Scientist: A methionine on a loop of our target, a C_GCAxxG_C_C family redox protein from Bacillota, sits where the nanobody's CDR1 and CDR2 meet. Both chains are numbered sequentially, without an antibody scheme.

The target is: MENTTRAEQAVEYKRKCNCAQAVLLAFAPELGKSKEELMAVSSGFGSGMGGMEGTCGAFCGAVMALGMLNKSDKPSKMIAKDMMQEFKEMSGATICGDLKGIKTGKMLCSCDDCVRHGVEVLEKRLAEL

The starting nanobody is: EVQLLESGGGEVQPGGSLRLSCAASGFTVSDDMMHWYRQAPGKQREWVSTIDDDGGTLYAESVKGRFTISRDNAKNTLYLQMSSLRAEDTAVYYCARSLNQGGNEIVWGQGTLVTVKP

Backbone model:
């Protein structure tokens, strides 16, 4: 029988949409939102918000999901700060162009791994809430 | 075996146009991020343009509005349409692929020379 993690489900979604959409869709059961709504809200975050100078879309998708799922007293921005540090340690950077190695020619983190890392850092924080 | 083969380079007058092609084998161009880079004589290789797997396109400021990156999935080919060419666009142009699915290395083509005559 097939056993698929949420991170791997997100990578499968990534075949058909951007990194932010993929991560957000992986949390759709918990979000209670339509696929269409989740796709729309996350659509502008692909490719580092279009210019590769923005934050990784996969991480942004995780932060969007965090904001909708955080029912604790802790501000979402403080949780996201910790998530960003962990994401950076796992992936090597936070900015899309740096992750992809645009200027250096050396990729730090593949798109699929960035998606996995975005899901994993969010799952860790949700288990602690 | 992953291979990238550039073609379409040549000599052109200032203000002219060329279309570069990059034929890919061993993978599907729409599955990964695809790039154009260039290297002028005596300079470092610089990024020109990227098309990501969801079709988003990005351009270096120096070429924005003059160059268009595209792909043809049926032909498994990446393109760079260059127009309003200038002498400073003279360079060897390289096609490159960044993997979505694993591996951290960019795969490079061998390059095609574009010369814009003074």
């Amino acid at each position: 029988m097939e056993n698929t993690t949420r991170a791997e489900q997100a990578v499968e979604y990534k075949r058909k949409c951007n990194c932010a959409q993929a991560v957000l869709l992986a949390f759709a059961p918990e979000l209670g939102k339509s696929k269409e709504e989740l796709m729309a809200v996350s659509s502008g975050f692909g490719s580092g918000m279009g210019g590769m100078e923005g934050t990784c879309g996969a991480f942004c998708g995780a932060v969007m999901a965090l904001g909708m799922l955080n029912k604790s007293d802790k501000p979402s921005k403080m949780i996201a700060k910790d998530m960003m540090q962990e994401f950076k340690e796992m992936s090597g950077a936070t900015i899309c162009g740096d992750l992809k190695g645009i200027k250096t020619g050396k990729m730090l983190c593949s798109c699929d791994d960035c998606v996995r890392h975005g899901v994993e850092v969010l799952e860790k924080r949700l288990a602690e809430l | 075996e992953v291979q990238l083969l550039e073609s379409g380079g040549g000599e052109v007058q200032p203000g002219g146009s060329l279309r570069l092609s990059c034929a890919a084998s061993g993978f599907t161009v729409s599955d990964d991020m695809m790039h154009w880079y260039r290297q002028a004589p005596g300079k470092q290789r610089e990024w020109v343009s990227t098309i990501d797997d969801d079709g988003g396109t990005l351009y270096a400021e120096s070429v924005k509005g003059r160059f268009t990156i595209s792909r043809d999935n049926a032909k498994n080919t990446l393109y760079l349409q260059m127009s309003s060419l200038r002498a400073e666009d003279t360079a060897v142009y390289y096609c490159a692929r960044s993997l979505n699915q694993g591996g951290n290395e960019i795969v490079w083509g061998q390059g095609t020379l574009v010369t814009v005559k003074p």

Colleague: That is the target's M52. Every structure and binding effect we discuss is computed rather than measured. Each variant is made from, and compared with, the best design so far, our baseline.

Scientist: Would you expect D52E with Q101W to loosen the binder's hold?

Colleague: Yes, the predicted hold is far looser. In the baseline, binder D52 hydrogen-bonds to target S47, and binder Q101 lies against target D112, bonding to it through the backbone. The variant cannot be placed reliably. Either larger side chain might fit poorly, but their effects can't be separated.

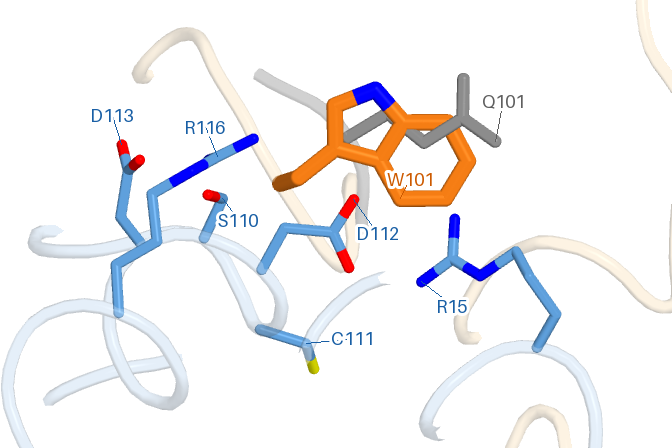
Q101W, laid onto the earlier pose near target R15 and D112, with the old side chain gray, the new one orange and target residues blue. Each close-up shows one of several predicted models, with close polar atoms joined by dashes; the text counts only contacts that most of the models share.

Scientist: Would T50V with L58F disrupt binding?

Colleague: Yes, modelled binding suffers. Both original CDR2 residues rest against target M52, and L58 also covers target G50 and G51. The variant has no dependable pose, so extra hydrophobic surface here seems insufficient by itself.

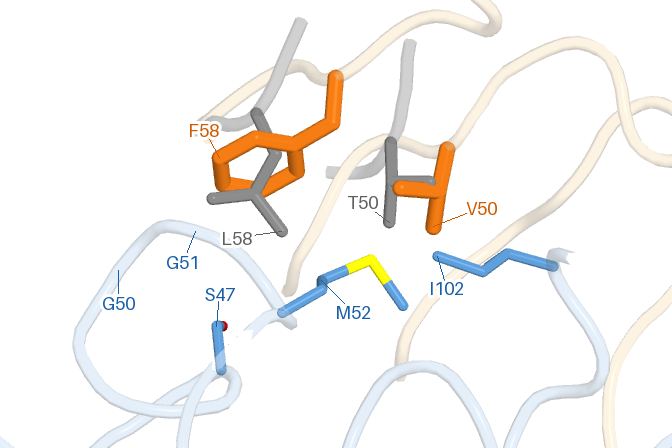
T50V and L58F near target G50, G51, M52 and I102.

Scientist: Is L58H alone an upgrade or a downgrade?

Colleague: A predicted downgrade, with an uncertain pose. Both variants with a ring at binder position 58 lose ground, suggesting that branched leucine better fits the target's G50 to M52 loop.

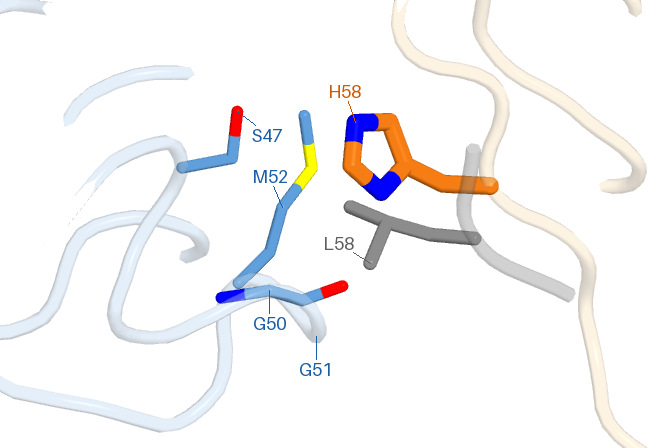
L58H beside target G50, G51 and M52.

Scientist: Is M33W something I'd regret ordering?

Colleague: No, it improves predicted binding and becomes the baseline. In CDR1, methionine meets target M52, K100 and C111, while tryptophan meets S47, M52, C96 and K100. Its broad ring probably fills this patch better, although binder L58 loses its contact with target G50.

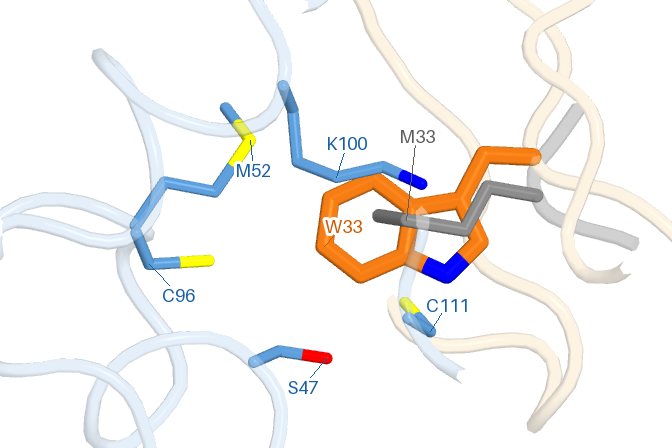
M33W among target S47, M52, C96, K100 and C111.

Scientist: Would N100D help or hurt the interaction?

Colleague: Hurt, by the prediction. Binder N100, in CDR3, sits against target C111 and shares a backbone hydrogen bond with target D112. The variant's placement is unclear, but a negative charge beside D112 would plausibly be repelled.

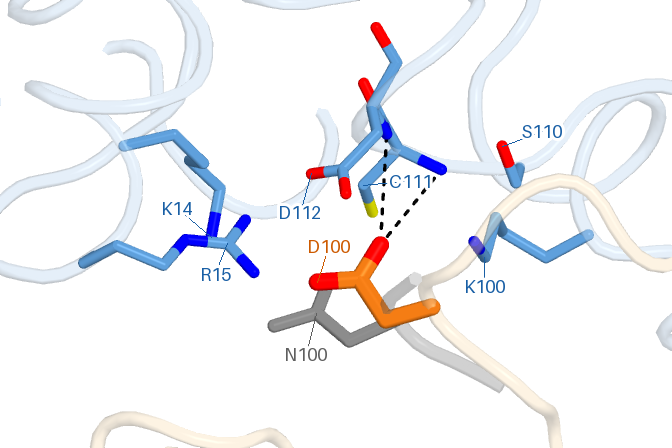
N100D near target S110, C111 and D112.

Scientist: Is the variant with Q101S and N104L going to bind worse?

Colleague: No, it is expected to bind better, and both edits carry forward. Binder N104 contacts target M107 and L108 and hydrogen-bonds to the backbone of L108 and S110. Leucine gives up those bonds but spans M107, L108 and C109, a stretch that should suit a nonpolar side chain. Binder position 101 only grazes the target before and after, so leucine is the likelier contributor, though neither edit is isolated.

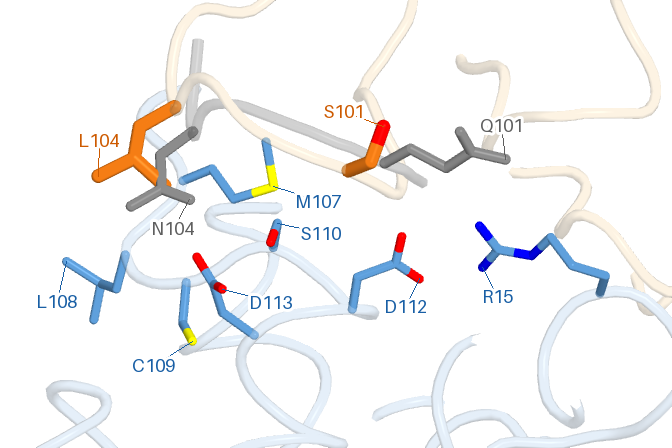
N104L and Q101S near target M107, L108, C109 and D112.

Scientist: Would you expect S101T to loosen the hold?

Colleague: No, the computed hold is about the same, and serine stays. Serine brushes target S110 and D112, and threonine brushes R15 and D112. Binder N100 loses a backbone hydrogen bond to target S110 at little apparent cost.

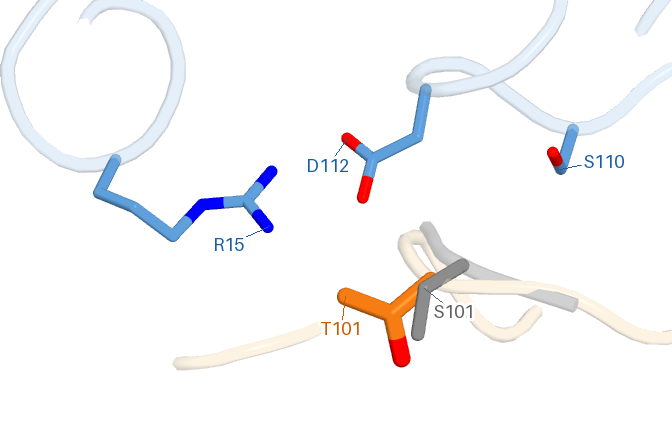
S101T near target R15, S110 and D112.

Scientist: Would W33L with S98I disrupt binding?

Colleague: Yes, predicted binding drops sharply, and no reliable pose emerges. Binder W33 covers the patch around target M52 and K100, while binder S98 nestles against target M107. Leucine may leave a gap, isoleucine may crowd its neighbours, or both.

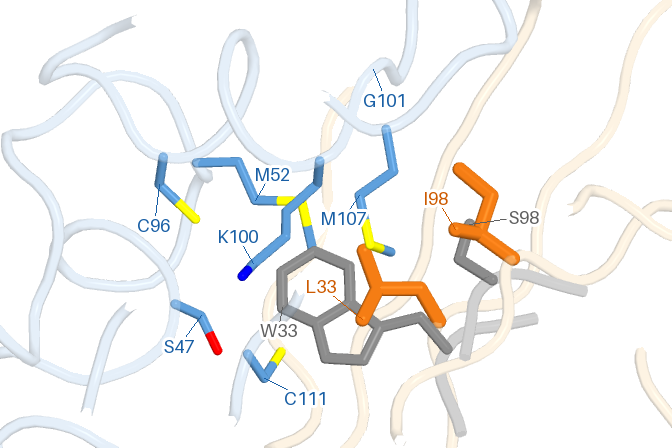
W33L and S98I near target M52, K100 and M107.

Scientist: Is N100G with E105G an upgrade or a downgrade?

Colleague: A large predicted downgrade. Binder N100's backbone bonds to target S110, C111 and D112, whereas binder E105 only skims target M107. Glycine can make backbone bonds too, but may leave CDR3 too flexible to present them. With the pose unresolved, that remains an inference.

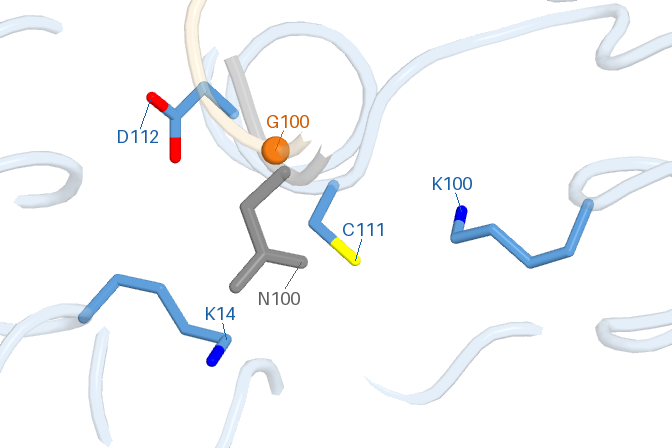
N100G near target C111 and D112.

Scientist: Would I regret ordering G102H?

Colleague: Probably, since modelled binding gets worse. Glycine has a faint contact with target S110, and histidine an equally faint one with target R116. Binder W47 also loses contact with target M52, but these changes don't clearly explain the result.

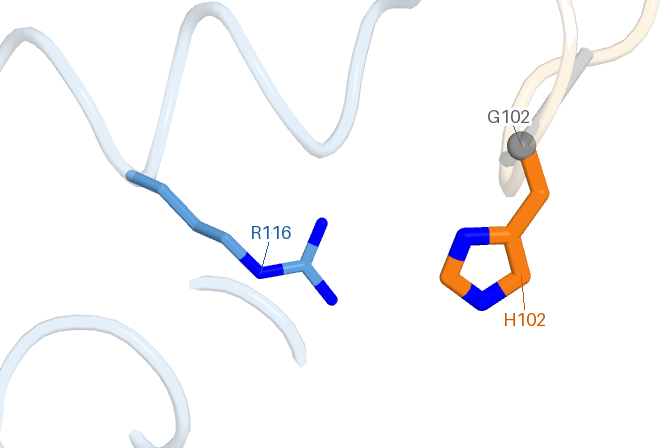
G102H beside target R116.

Scientist: Would W33N help or hurt?

Colleague: It is predicted to hurt. Asparagine touches and hydrogen-bonds to target K100, but gives up tryptophan's contacts with target S47, M52, C96 and C111. Binder W47 again parts from M52. Broad coverage seems worth more here than the new polar bond.

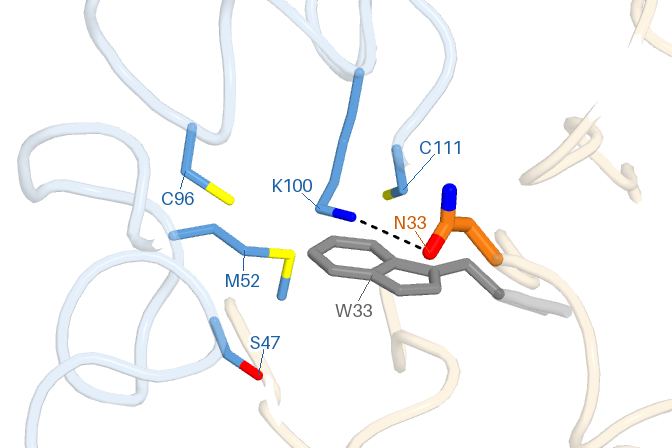
W33N among target S47, M52, C96 and K100.

Scientist: Is N100D with S101G going to bind worse?

Colleague: Yes, far worse in the prediction, without a trustworthy pose. Binder N100 bonds through its backbone to the target's S110 to D112 stretch, which binder S101 hardly reaches. Aspartate already fares poorly alone on an earlier baseline, and glycine may add flexibility to the suspected repulsion.

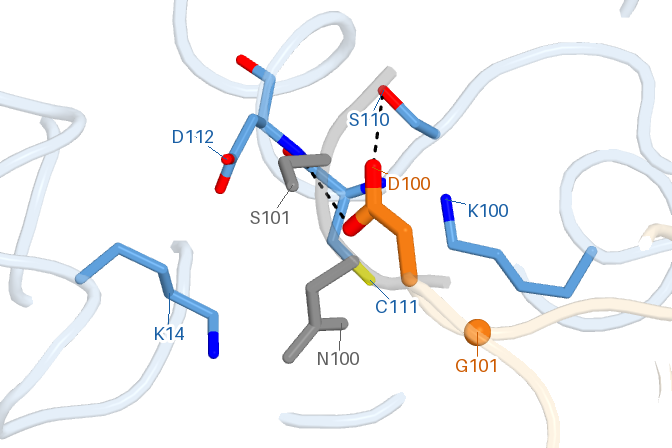
N100D and S101G near target S110, C111 and D112.

Scientist: Would you expect H35D with T50N to loosen the hold?

Colleague: Yes, the modelled hold weakens greatly and the pose is uncertain. Both original binder residues graze target I102, and T50 also grazes target M52. Such light contacts don't explain the loss, though a charge or amide may be costly to bury near those nonpolar side chains.

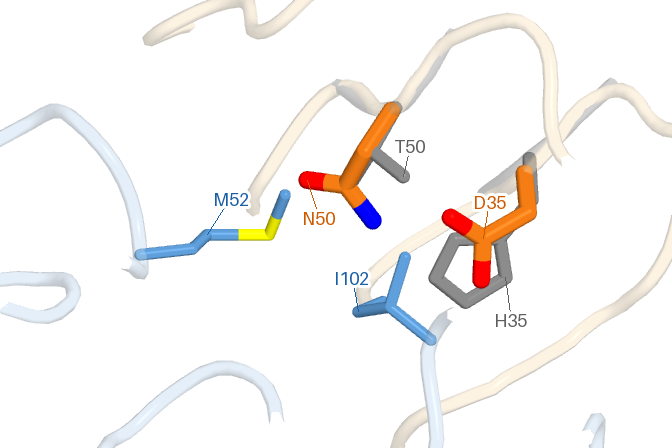
H35D and T50N, laid onto the earlier pose, near target M52 and I102.

Scientist: Would L99P disrupt binding?

Colleague: No, it enhances predicted binding and joins the baseline. Leucine only skims target K100, M107 and S110, whereas proline settles against M107. Its ring restricts the backbone and may also steady CDR3.

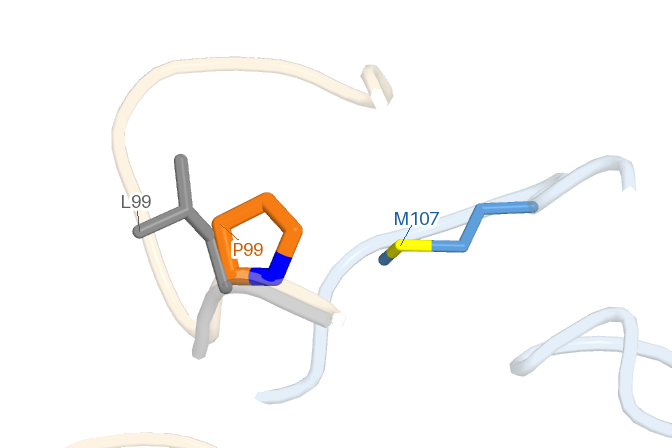
L99P beside target M107.

Scientist: Is P99S with I106F an upgrade or a downgrade?

Colleague: A computed upgrade, and both edits are kept. Binder I106 contacts target G105 and M107, while phenylalanine lies over G105 and K106 and bonds backbone to backbone with G105. Glycine's lack of a side chain may give the ring room. Binder L104 also gains a backbone bond with target M107, and binder E105 a salt bridge with target K106.

Against that, binder S99 touches M107 more lightly than proline does, and binder S101 loses contact with target D112. The gains cluster near F106, but neither edit is tested alone.

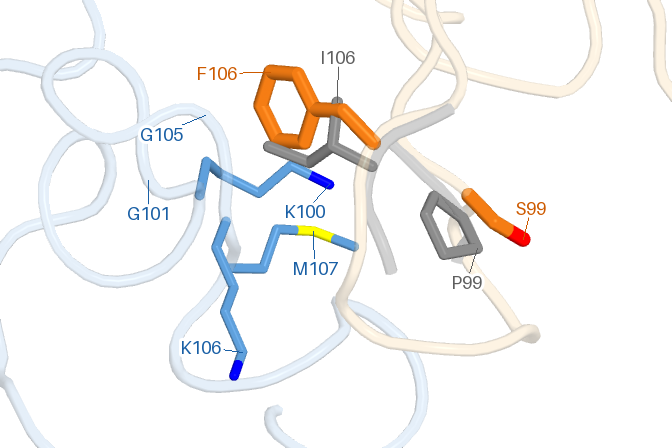
I106F and P99S near target G105, K106 and M107.

Scientist: Is W33L with F106D something I'd regret ordering?

Colleague: Probably, as predicted binding gets much worse. The pose shifts, and binder L33 meets target K100 and M107, abandoning S47 and M52. Binder D106 scarcely reaches target G105. Binder S98 loses its contact with M107, and binder L104 loses its backbone bond there and its contact with target L108. The rings may seat the binder, but their shares are unknown.

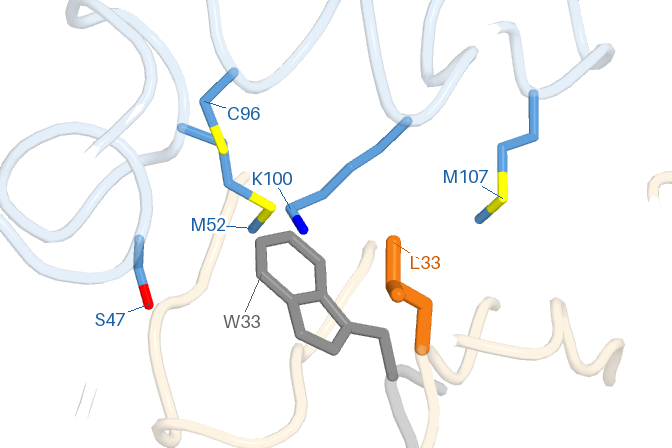
W33L near target S47, M52, K100 and M107.

Scientist: Would D53W with E105Q help or hurt?

Colleague: Hurt badly, according to the prediction. Binder D53 and E105 form salt bridges with target K14 and K106, respectively. Tryptophan merely brushes target K14, C17 and N18, and glutamine makes no lasting contact. Binder N100 gains a backbone bond with target C111, apparently too little to replace the charge pairing.

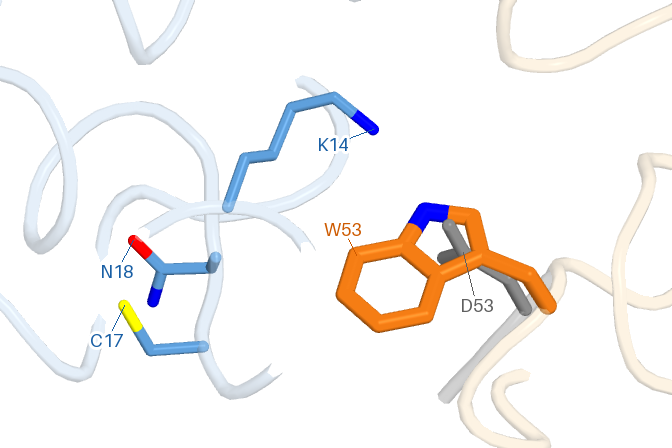
D53W near target K14, C17 and N18.

Scientist: Is S98D with S99G going to bind worse?

Colleague: Yes, it is expected to. Binder D98 keeps serine's contact with target M107 and adds a salt bridge to target K100, while binder position 99 keeps its faint contacts. That doesn't explain the loss. Stripping water from aspartate or loosening the loop might outweigh the bridge.

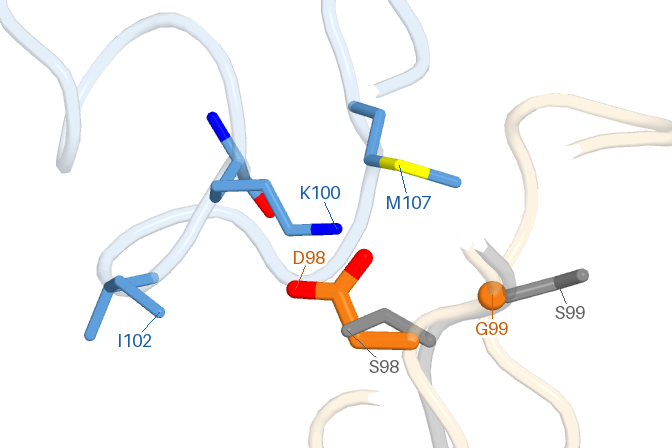
S98D and S99G near target K100, I102 and M107.

Scientist: Which design comes out best?

Colleague: The one carrying M33W, L99S, Q101S, N104L and I106F relative to the start. Its predicted binding is far better, and its interface is modelled with confidence.

Its sequence is: EVQLLESGGGEVQPGGSLRLSCAASGFTVSDDWMHWYRQAPGKQREWVSTIDDDGGTLYAESVKGRFTISRDNAKNTLYLQMSSLRAEDTAVYYCARSSNSGGLEFVWGQGTLVTVKP

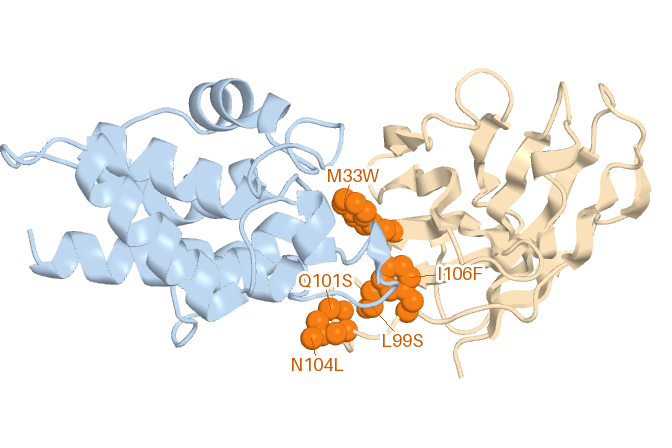
The final complex, with the target pale blue, the binder pale orange and side chains that differ from the start as orange spheres.

Scientist: So what does this target want from a binder?

Colleague: The predictions favor a broad aromatic at binder position 33, over target S47, M52 and K100, and leucine at 58 beside M52. Along the target's G105 to C109 loop they favor binder L104 and F106, though each comes with a partner edit.

Also on paired evidence, they favor keeping the binder's acidic D53 and E105 opposite target K14 and K106, D52 bonded to target S47, and a small serine at 98. Binder N100 supplies backbone pairing with target D112, and the unedited framework residues Y37 and W47 hold target I102.

They disfavor shrinking binder W33, rings at 58, aspartate at 100, histidine at 102 and the H35D and T50N pair. Every variant that adds glycine to CDR3 is also predicted to bind worse, although none isolates a single glycine.